Interviewer: A phenylalanine sits beside a run of acidic side chains on our target, the ribosomal subunit interface protein from Bacteroides. The binder is an antibody Fv, with heavy (HC) and light (LC) chains each numbered sequentially.

Target: MMEVGIHSINFEAREHLVNFVQEGVDKLERFYENIQKAEVFLKLKADPALNKEVGIRIHVPGTELYASKTCETFEEATDEVLEALIRQLKKYKARQVS

Starting binder: VH: QVQLQQSGAELVRPGTSVKISCKASGYTFSKSLAGWVKQRPGHGLEWIGDIWLRFDYINYNEKFKGKATLTADTSSSTAYMQLSSLTSEDSAVYFCATRTKSGSYWGQGTTLTVSS VL: DIQMTQSSSSFSVSLGDRTTITCKASEDVNYTLAWFQQKPGNAPRLLISGASSLQTGVPSRFSGSGSGKDYTLSITSLQTEDVATYYCQQYDGGPKTFGGGTKLEIK

In silico complex, binder last:
């Protein structure tokens, strides 16, 4: 069971957003069941354009994987970061076999 | 060219269900979202919910939980919205919409009439 | 839920004039604000996202501004094709919500 921590930086994240992020991150286990921990960093930047940053670090045996994206919404950024992490997980799993 | 083609107008009785379809073309449907909006005279535009297809996440307006069910079939590039336990309050035009890197795109709308 | 209020339900405006349409959110929406145009019988058309980002193909006489809870759509040199209903929408969190709409008419 993956432990998930969600941290908001410079703002208080709404419950709806926290739930969206939690559900998205939980789905990473579909791609690798041995994820030990996920840390999500939500950051509201001062710039009015593209000011919603999501960073996600996941802990797997032997290393960490990380991706971040800044988008118009936290939901869009979360979706893109999860895609990037899935690509990294596929490479990680491939190296474990060989 | 991005296009969303919705199913045709529906005339149904109260207490029944209806399923509205939204067929997408011209973009990668499986990596996108499909949103649904209700429009009635005097009530403006109401967001029903979004389905985020990459991870099968569905975000509902609380008002429409239990009323609307959002699904999608990626093999046919079609989003669906089912409306249940229909009443006259459900009579409206319903739109599907998406956002891509190239812009915002809307279906033509589906008129639903619930008549006793 | 974040309530979106458009203070006027309709305006009558002369061709060629400047007009503004305002939208007030019940909570700070952090520039996560869109403006839509809708003509009778058509789907809404996105004009502006992110409070001020003009969409491709939208005439430059349209502009958006604002911050926090208070946002404005401006139309300079009003033209006949600008007669429509205009809706603001917040998409910053929770349920997305629309304002009640502002109908723009010619005097």
């Amino acid at each position: 069971m993956m432990e998930v921590g969600i941290h908001s930086i410079n703002f208080e994240a709404r419950e709806h957003l926290v739930n969206f992020v939690q559900e998205g991150v939980d789905k990473l286990e579909r791609f690798y069941e041995n994820i030990q921990k996920a840390e999500v960093f939500l950051k509201l930047k001062a710039d009015p354009a593209l000011n919603k940053e999501v960073g996600i670090r996941i802990h797997v045996p032997g290393t960490e994987l990380y991706a971040s994206k800044t988008c118009e919404t936290f939901e869009e950024a979360t979706d893109e970061v999860l895609e990037a992490l899935i690509r990294q997980l596929k490479k990680y799993k491939a190296r474990q076999v060989s | 060219q991005v296009q969303l083609q919705q199913s045709g107008a529906e005339l149904v009785r109260p207490g029944t269900s209806v399923k509205i379809s939204c067929k997408a073309s011209g973009y990668t449907f499986s990596k996108s979202l499909a949103g649904w909006v209700k429009q009635r005279p005097g009530h403006g535009l109401e967001w029903i919910g979004d389905i985020w297809l990459r991870f099968d996440y569905i975000n509902y307006n609380e008002k429409f939980k239990g009323k609307a069910t959002l699904t999608a079939d990626t093999s046919s590039s079609t989003a669906y919205m089912q409306l249940s336990s229909l009443t006259s309050e459900d009579s409206a035009v319903y739109f599907c919409a998406t956002r891509t890197k190239s812009g915002s795109y809307w279906g033509q709308g589906t008129t639903l009439t619930v008549s006793s | 839920d974040i309530q979106m209020t458009q203070s006027s339900s309709s305006f009558s405006v002369s061709l060629g004039d400047r007009t503004t349409i305002t939208c007030k959110a019940s909570e700070d929406v952090n520039y996560t604000l869109a403006w839509f145009q809708q003509k009778p019988g058509n789907a809404p058309r996105l004009l502006i996202s992110g409070a001020s980002s003009l969409q491709t193909g939208v005439p430059s006489r349209f502009s958006g501004s604002g911050s926090g809870k208070d946002y404005t759509l401006s139309i300079t040199s009003l033209q006949t094709e600008d007669v429509a209903t205009y809706y603001c929408q917040q998409y910053d969190g929770g349920p997305k919500t629309f304002g009640g709409g502002t109908k723009l008419e010619i005097k």

Designer: The structures are models, so every binding effect is computed rather than measured.

Interviewer: The first trial is LC T32→Q in CDR-L1, where threonine hydrogen-bonds to target K52. Would dropping it mean missing a better binder?

Designer: No, predicted binding declines. Glutamine only rests against K52, probably too long to make the bond.

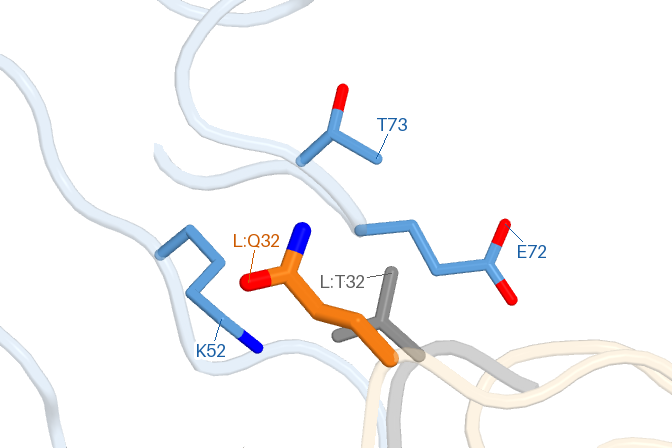
LC T32→Q near target K52 and E72, with the old side chain gray, the new orange and target residues blue. Here and below, any dashes link polar atoms that lie close in one sampled model; the text goes by what most predictions agree on, which may be fewer bonds.

Interviewer: Next come HC R54→N and N59→D in CDR-H2, with LC Y31→M and G93→D. R54 salt-bridges target D79 and E83, Y31 contacts P48, and N59 and G93 graze H16 and R14 respectively. Better or worse than the best design so far?

Designer: Far worse, by prediction. Despite new hydrogen bonds, the HC R54 bridges vanish, as does LC D92's to target R14, and LC D93 approaches target E75. Lost attraction and added repulsion may both contribute.

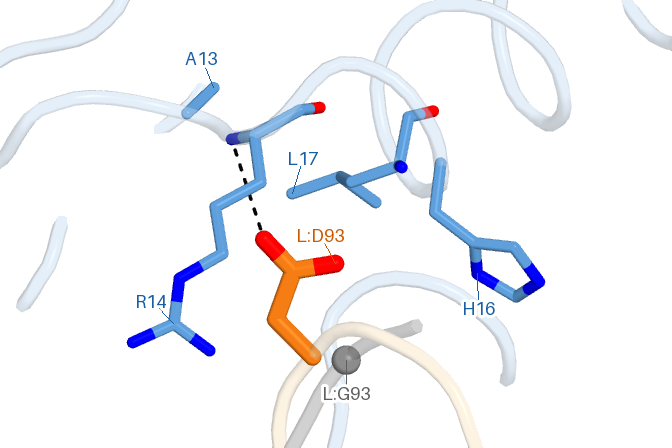
LC G93→D near target R14, H16 and L17.

Interviewer: Take HC F55→L with LC D28→Y, Y31→F and D92→S. F55 lies against target K27, D79, L82 and I86, Y31 meets P48, and both aspartates engage R14. Is that neutral?

Designer: No, it is predicted to be very detrimental. HC L55 loses the backbone bond to target K27, and both LC links to R14 disappear, plausibly leaving too little polar anchoring.

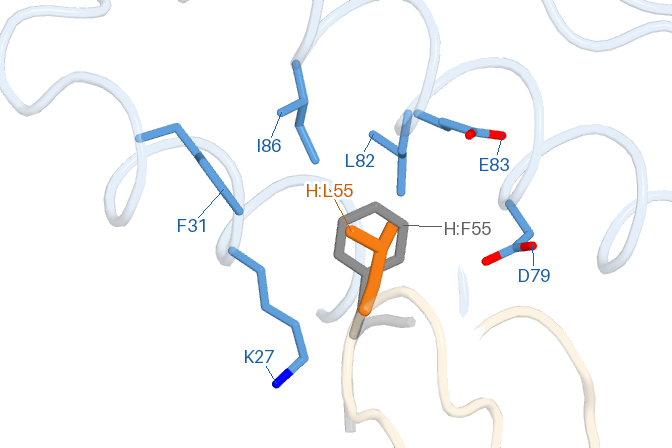
HC F55→L near target K27, L82 and I86.

Interviewer: Would HC Y57→M with LC Y31→P, D92→E and G93→S compromise the hold? Y57 covers target F20 and E23, Y31 meets P48, D92 bridges R14 and G93 brushes it.

Designer: Unlikely; the modelled hold stays about the same. HC M57 contacts target F20 and L82, LC P31 keeps P48, and LC S93 reaches L17, perhaps offsetting the lost R14 bridge.

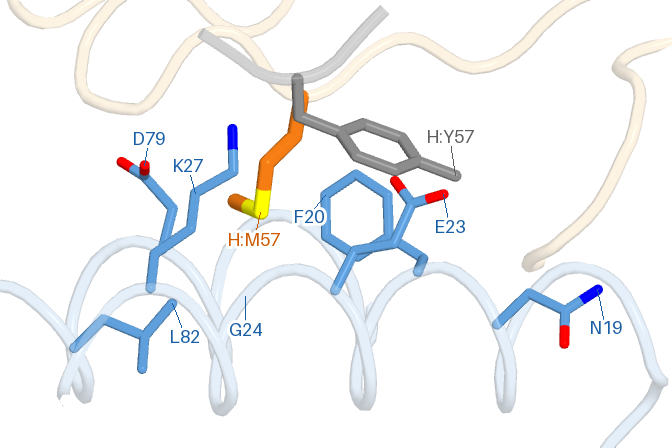
HC Y57→M near target F20, E23 and L82.

Interviewer: Consider HC W52→F and R54→L with LC Y31→G and G50→R. W52 spans target F20, E75, E76 and D79, R54 bridges D79 and E83, Y31 meets P48, and G50's backbone bonds to E72. Would skipping this cost me a better binder?

Designer: No, computed binding falls steeply. The HC R54 bridges, the P48 contact and that backbone bond all go, and LC R50 merely leans on target E72. The blame can't be divided.

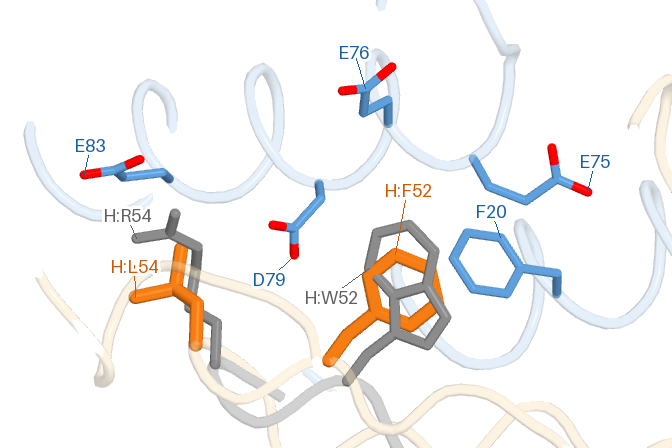
HC W52→F and R54→L near target F20, D79 and E83.

Interviewer: Should I order HC F55→I with LC S53→I, D92→Y and P95→V? F55 contacts target K27, D79, L82 and I86, and D92 bridges R14. S53 in CDR-L2 and P95 in CDR-L3 have no steady partner.

Designer: Yes, predicted binding improves, making this the best design so far. HC I55 shifts onto target F20 and G24, keeping its backbone bond to K27. LC I53 reaches target A49 and E72, and V95 meets H16, while Y92 gives up the bridge. Added nonpolar contact may explain the gain, though no change is isolated.

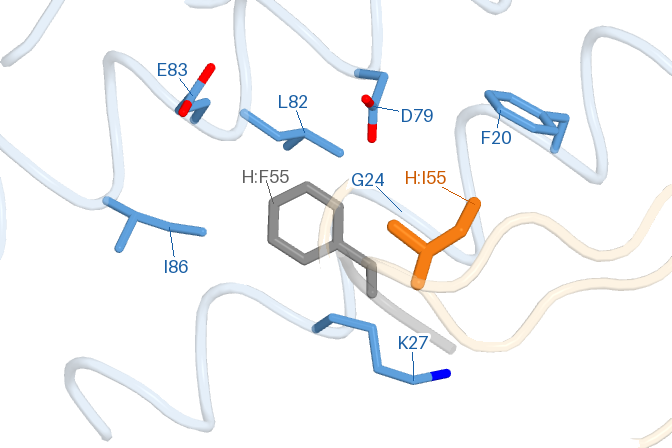
HC F55→I near target F20, G24 and K27.

Interviewer: On that background, is LC Y91→L neutral? This CDR-L3 tyrosine hydrogen-bonds to target E72 and contacts T73.

Designer: No, it is predicted to be beneficial and carries forward. Leucine hardly reaches T73, but HC D56 gains a salt bridge to target R30, and LC G50 regains its bond to E72. The smaller side chain may let the binder settle differently.

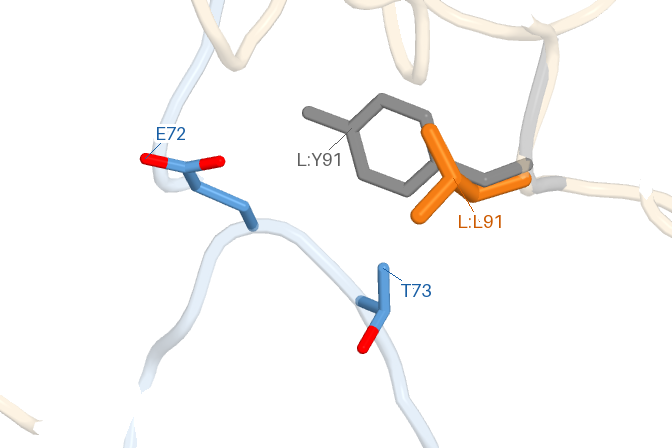
LC Y91→L near target E72 and T73.

Interviewer: Would HC W52→F alone loosen the grip, given tryptophan's reach across target F20, E75, E76 and D79?

Designer: Unlikely; expected binding is about level, so tryptophan stays. Phenylalanine retains only F20, suggesting that this is the contact that counts.

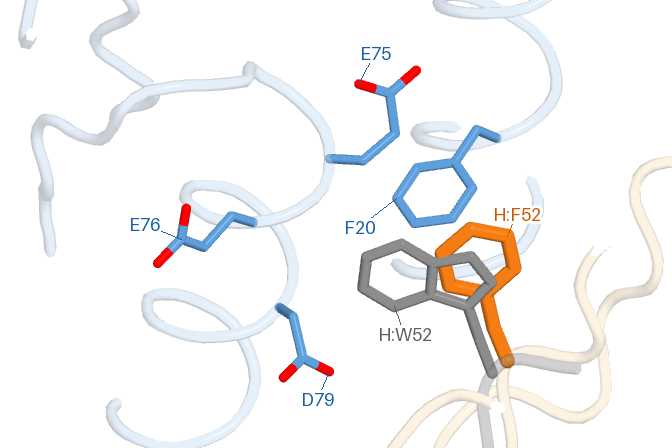
HC W52→F near target F20, E75, E76 and D79.

Interviewer: What about HC R54→F, replacing the arginine that bridges target D79 and E83? Do I miss anything by dropping it?

Designer: No, modelled binding weakens. The ring contacts target L82, E83 and I86, but the bridges go, along with HC I55's bond to K27. This acidic patch apparently prefers a positive charge.

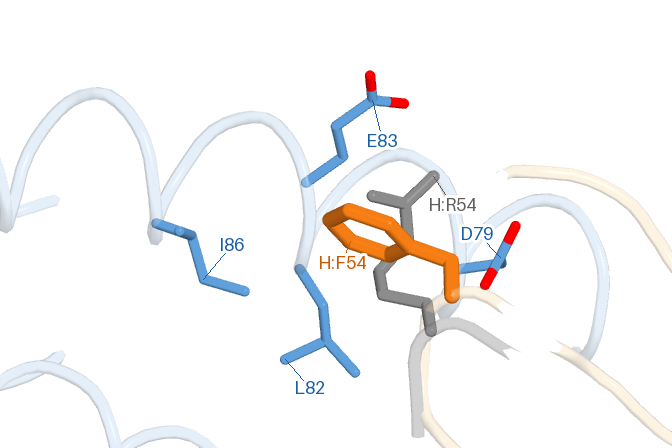
HC R54→F near target D79, E83 and I86.

Interviewer: Now HC D56→N and Y57→W with LC G50→Y and G94→H. D56 bridges target R30, Y57 covers F20 and E23, and the glycine backbones bond to E72 and H16 respectively. Better or worse?

Designer: Predicted binding drops sharply. The R30 bridge and both backbone bonds are lost. LC Y50 reaches target A49, L50 and N51, but seemingly crowds LC I53 off A49 and E72.

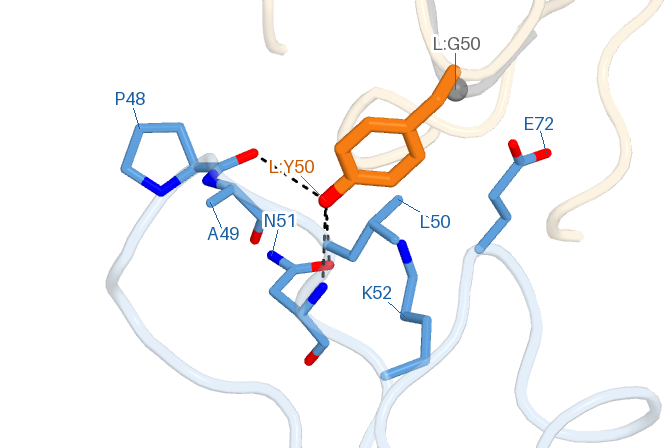
LC G50→Y near target A49, L50, N51 and E72.

Interviewer: Is HC I55→M with LC G50→L, I53→V and G93→A neutral? I55 contacts target F20, G24 and K27, G50 bonds to E72, I53 covers A49, L50 and E72, and G93 skims R14 and H16.

Designer: No, the models call it detrimental. LC L50 takes over the patch from position 53, and the backbone bonds to target K27 and E72 disappear, a likely cost.

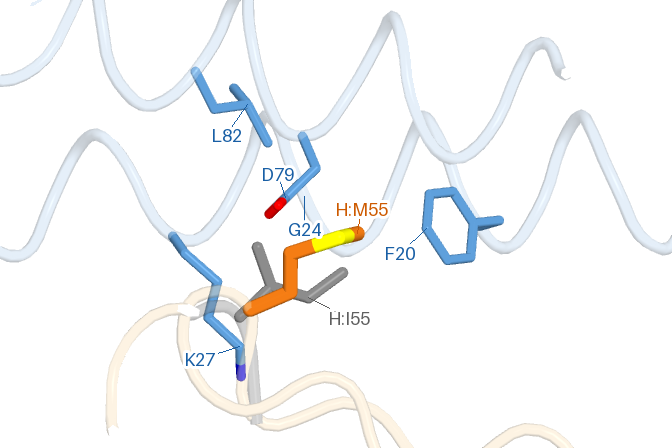
HC I55→M near target F20, G24 and L82.

Interviewer: Would HC D56→G with LC N30→Y, T32→N and I53→A compromise binding? D56 bridges target R30, N30 contacts L44, N30 and T32 bond to K52, and I53 covers A49, L50 and E72.

Designer: Yes, severely, by prediction. The K52 bonds survive, so suspicion falls on the lost R30 bridge, alanine's short reach and LC G50's broken bond to target E72.

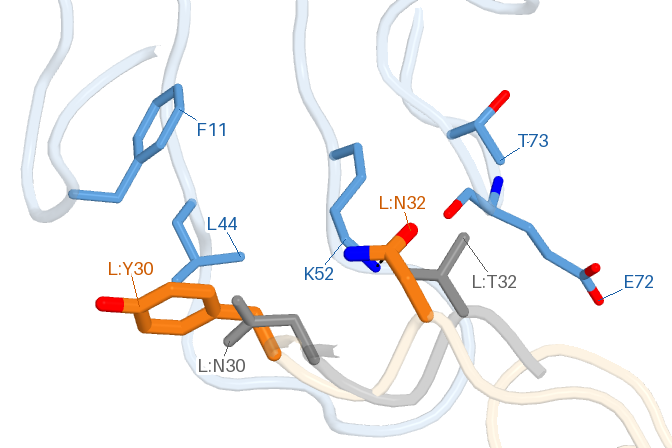
LC N30→Y and T32→N near target F11, L44 and K52.

Interviewer: Can I drop LC T32→S, I53→V, L91→I and Y92→W without missing out? T32 bonds to target K52, I53 covers A49, L50 and E72, L91 grazes T73, and Y92 engages R14 and H16.

Designer: Yes, computed binding is similar. Serine keeps the bond, and tryptophan spreads over target F11, L44, K52 and F74, perhaps compensating for valine's thinner contact.

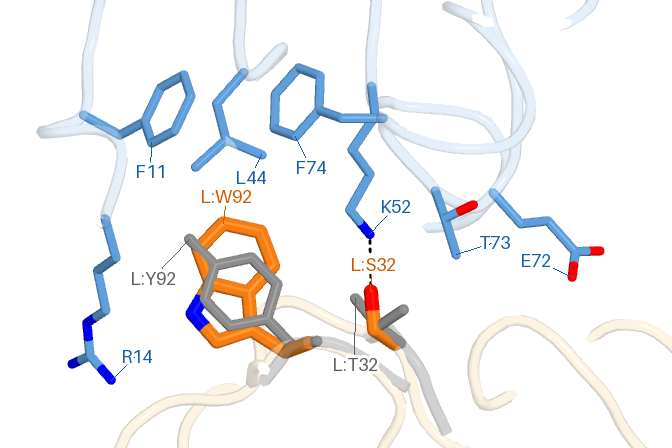
LC Y92→W and T32→S near target F11, L44, K52 and F74.

Interviewer: Is LC N30→Y, T32→S, I53→A and L91→Y worth ordering? N30 and T32 hold target K52, I53 covers A49, L50 and E72, and L91 grazes T73.

Designer: No, predicted binding is much weaker. K52 stays engaged, but alanine retreats from its patch. The HC D56 bridge and LC G50 bond that arrived with leucine also vanish, possibly because tyrosine restores the earlier seating.

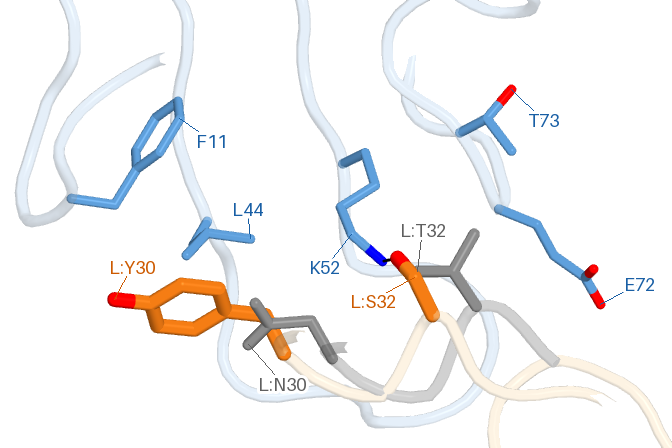
LC N30→Y and T32→S near target L44 and K52.

Interviewer: Is HC W52→L and I55→M with LC E27→D and G50→F neutral? W52 and I55 share target F20, E27 bridges R14, and G50 bonds to E72.

Designer: No, the prediction is far worse. The complex can't be modelled reliably, so contacts offer no explanation.

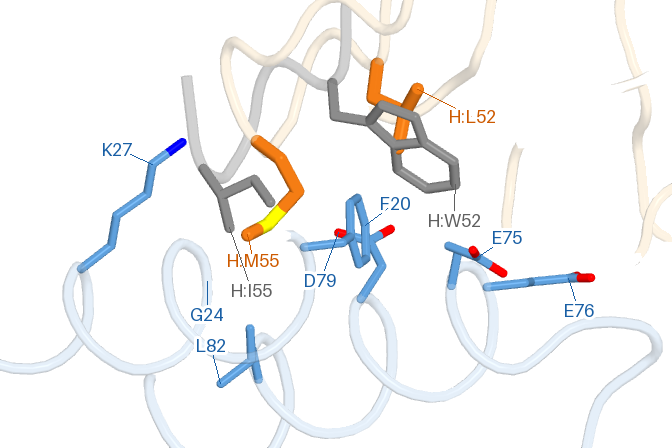
HC I55→M and W52→L near target F20, K27 and D79.

Interviewer: Which design comes out best overall?

Designer: The one with HC F55→I and LC S53→I, Y91→L, D92→Y and P95→V. It is predicted to bind far better than the start, with a confidently modelled interface.

Final binder: VH: QVQLQQSGAELVRPGTSVKISCKASGYTFSKSLAGWVKQRPGHGLEWIGDIWLRIDYINYNEKFKGKATLTADTSSSTAYMQLSSLTSEDSAVYFCATRTKSGSYWGQGTTLTVSS VL: DIQMTQSSSSFSVSLGDRTTITCKASEDVNYTLAWFQQKPGNAPRLLISGASILQTGVPSRFSGSGSGKDYTLSITSLQTEDVATYYCQQLYGGVKTFGGGTKLEIK

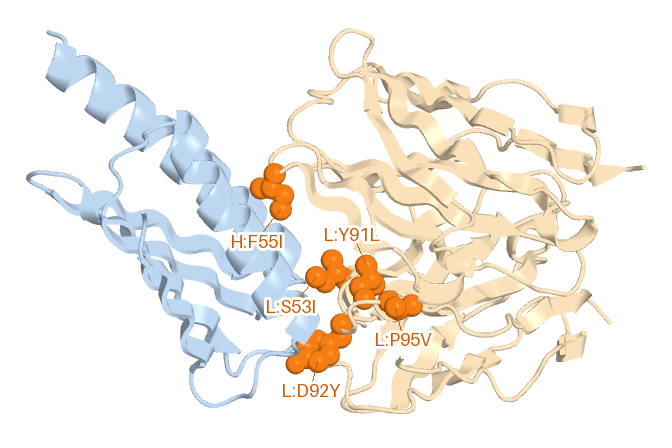
The final complex, with the target pale blue, the binder pale orange and changed side chains as orange spheres.

Interviewer: So what does this target want?

Designer: On its helices, the predictions favor arginine at HC 54 against target D79 and E83, and an aromatic at HC 52 against F20, which HC I55 and Y57 also cover. Salt bridges join HC D56 to target R30, HC R99 to E72 and E76, and LC E27 to R14.

On the light chain, they favor a short hydrogen-bonding side chain at 32 for target K52, isoleucine at 53 over A49 and L50, and leucine over tyrosine at 91. They argue against uncharged HC 54 and glutamine at LC 32. Enlarging LC G50 or cutting LC I53 to alanine also looks unfavorable, though those changes only appear alongside others.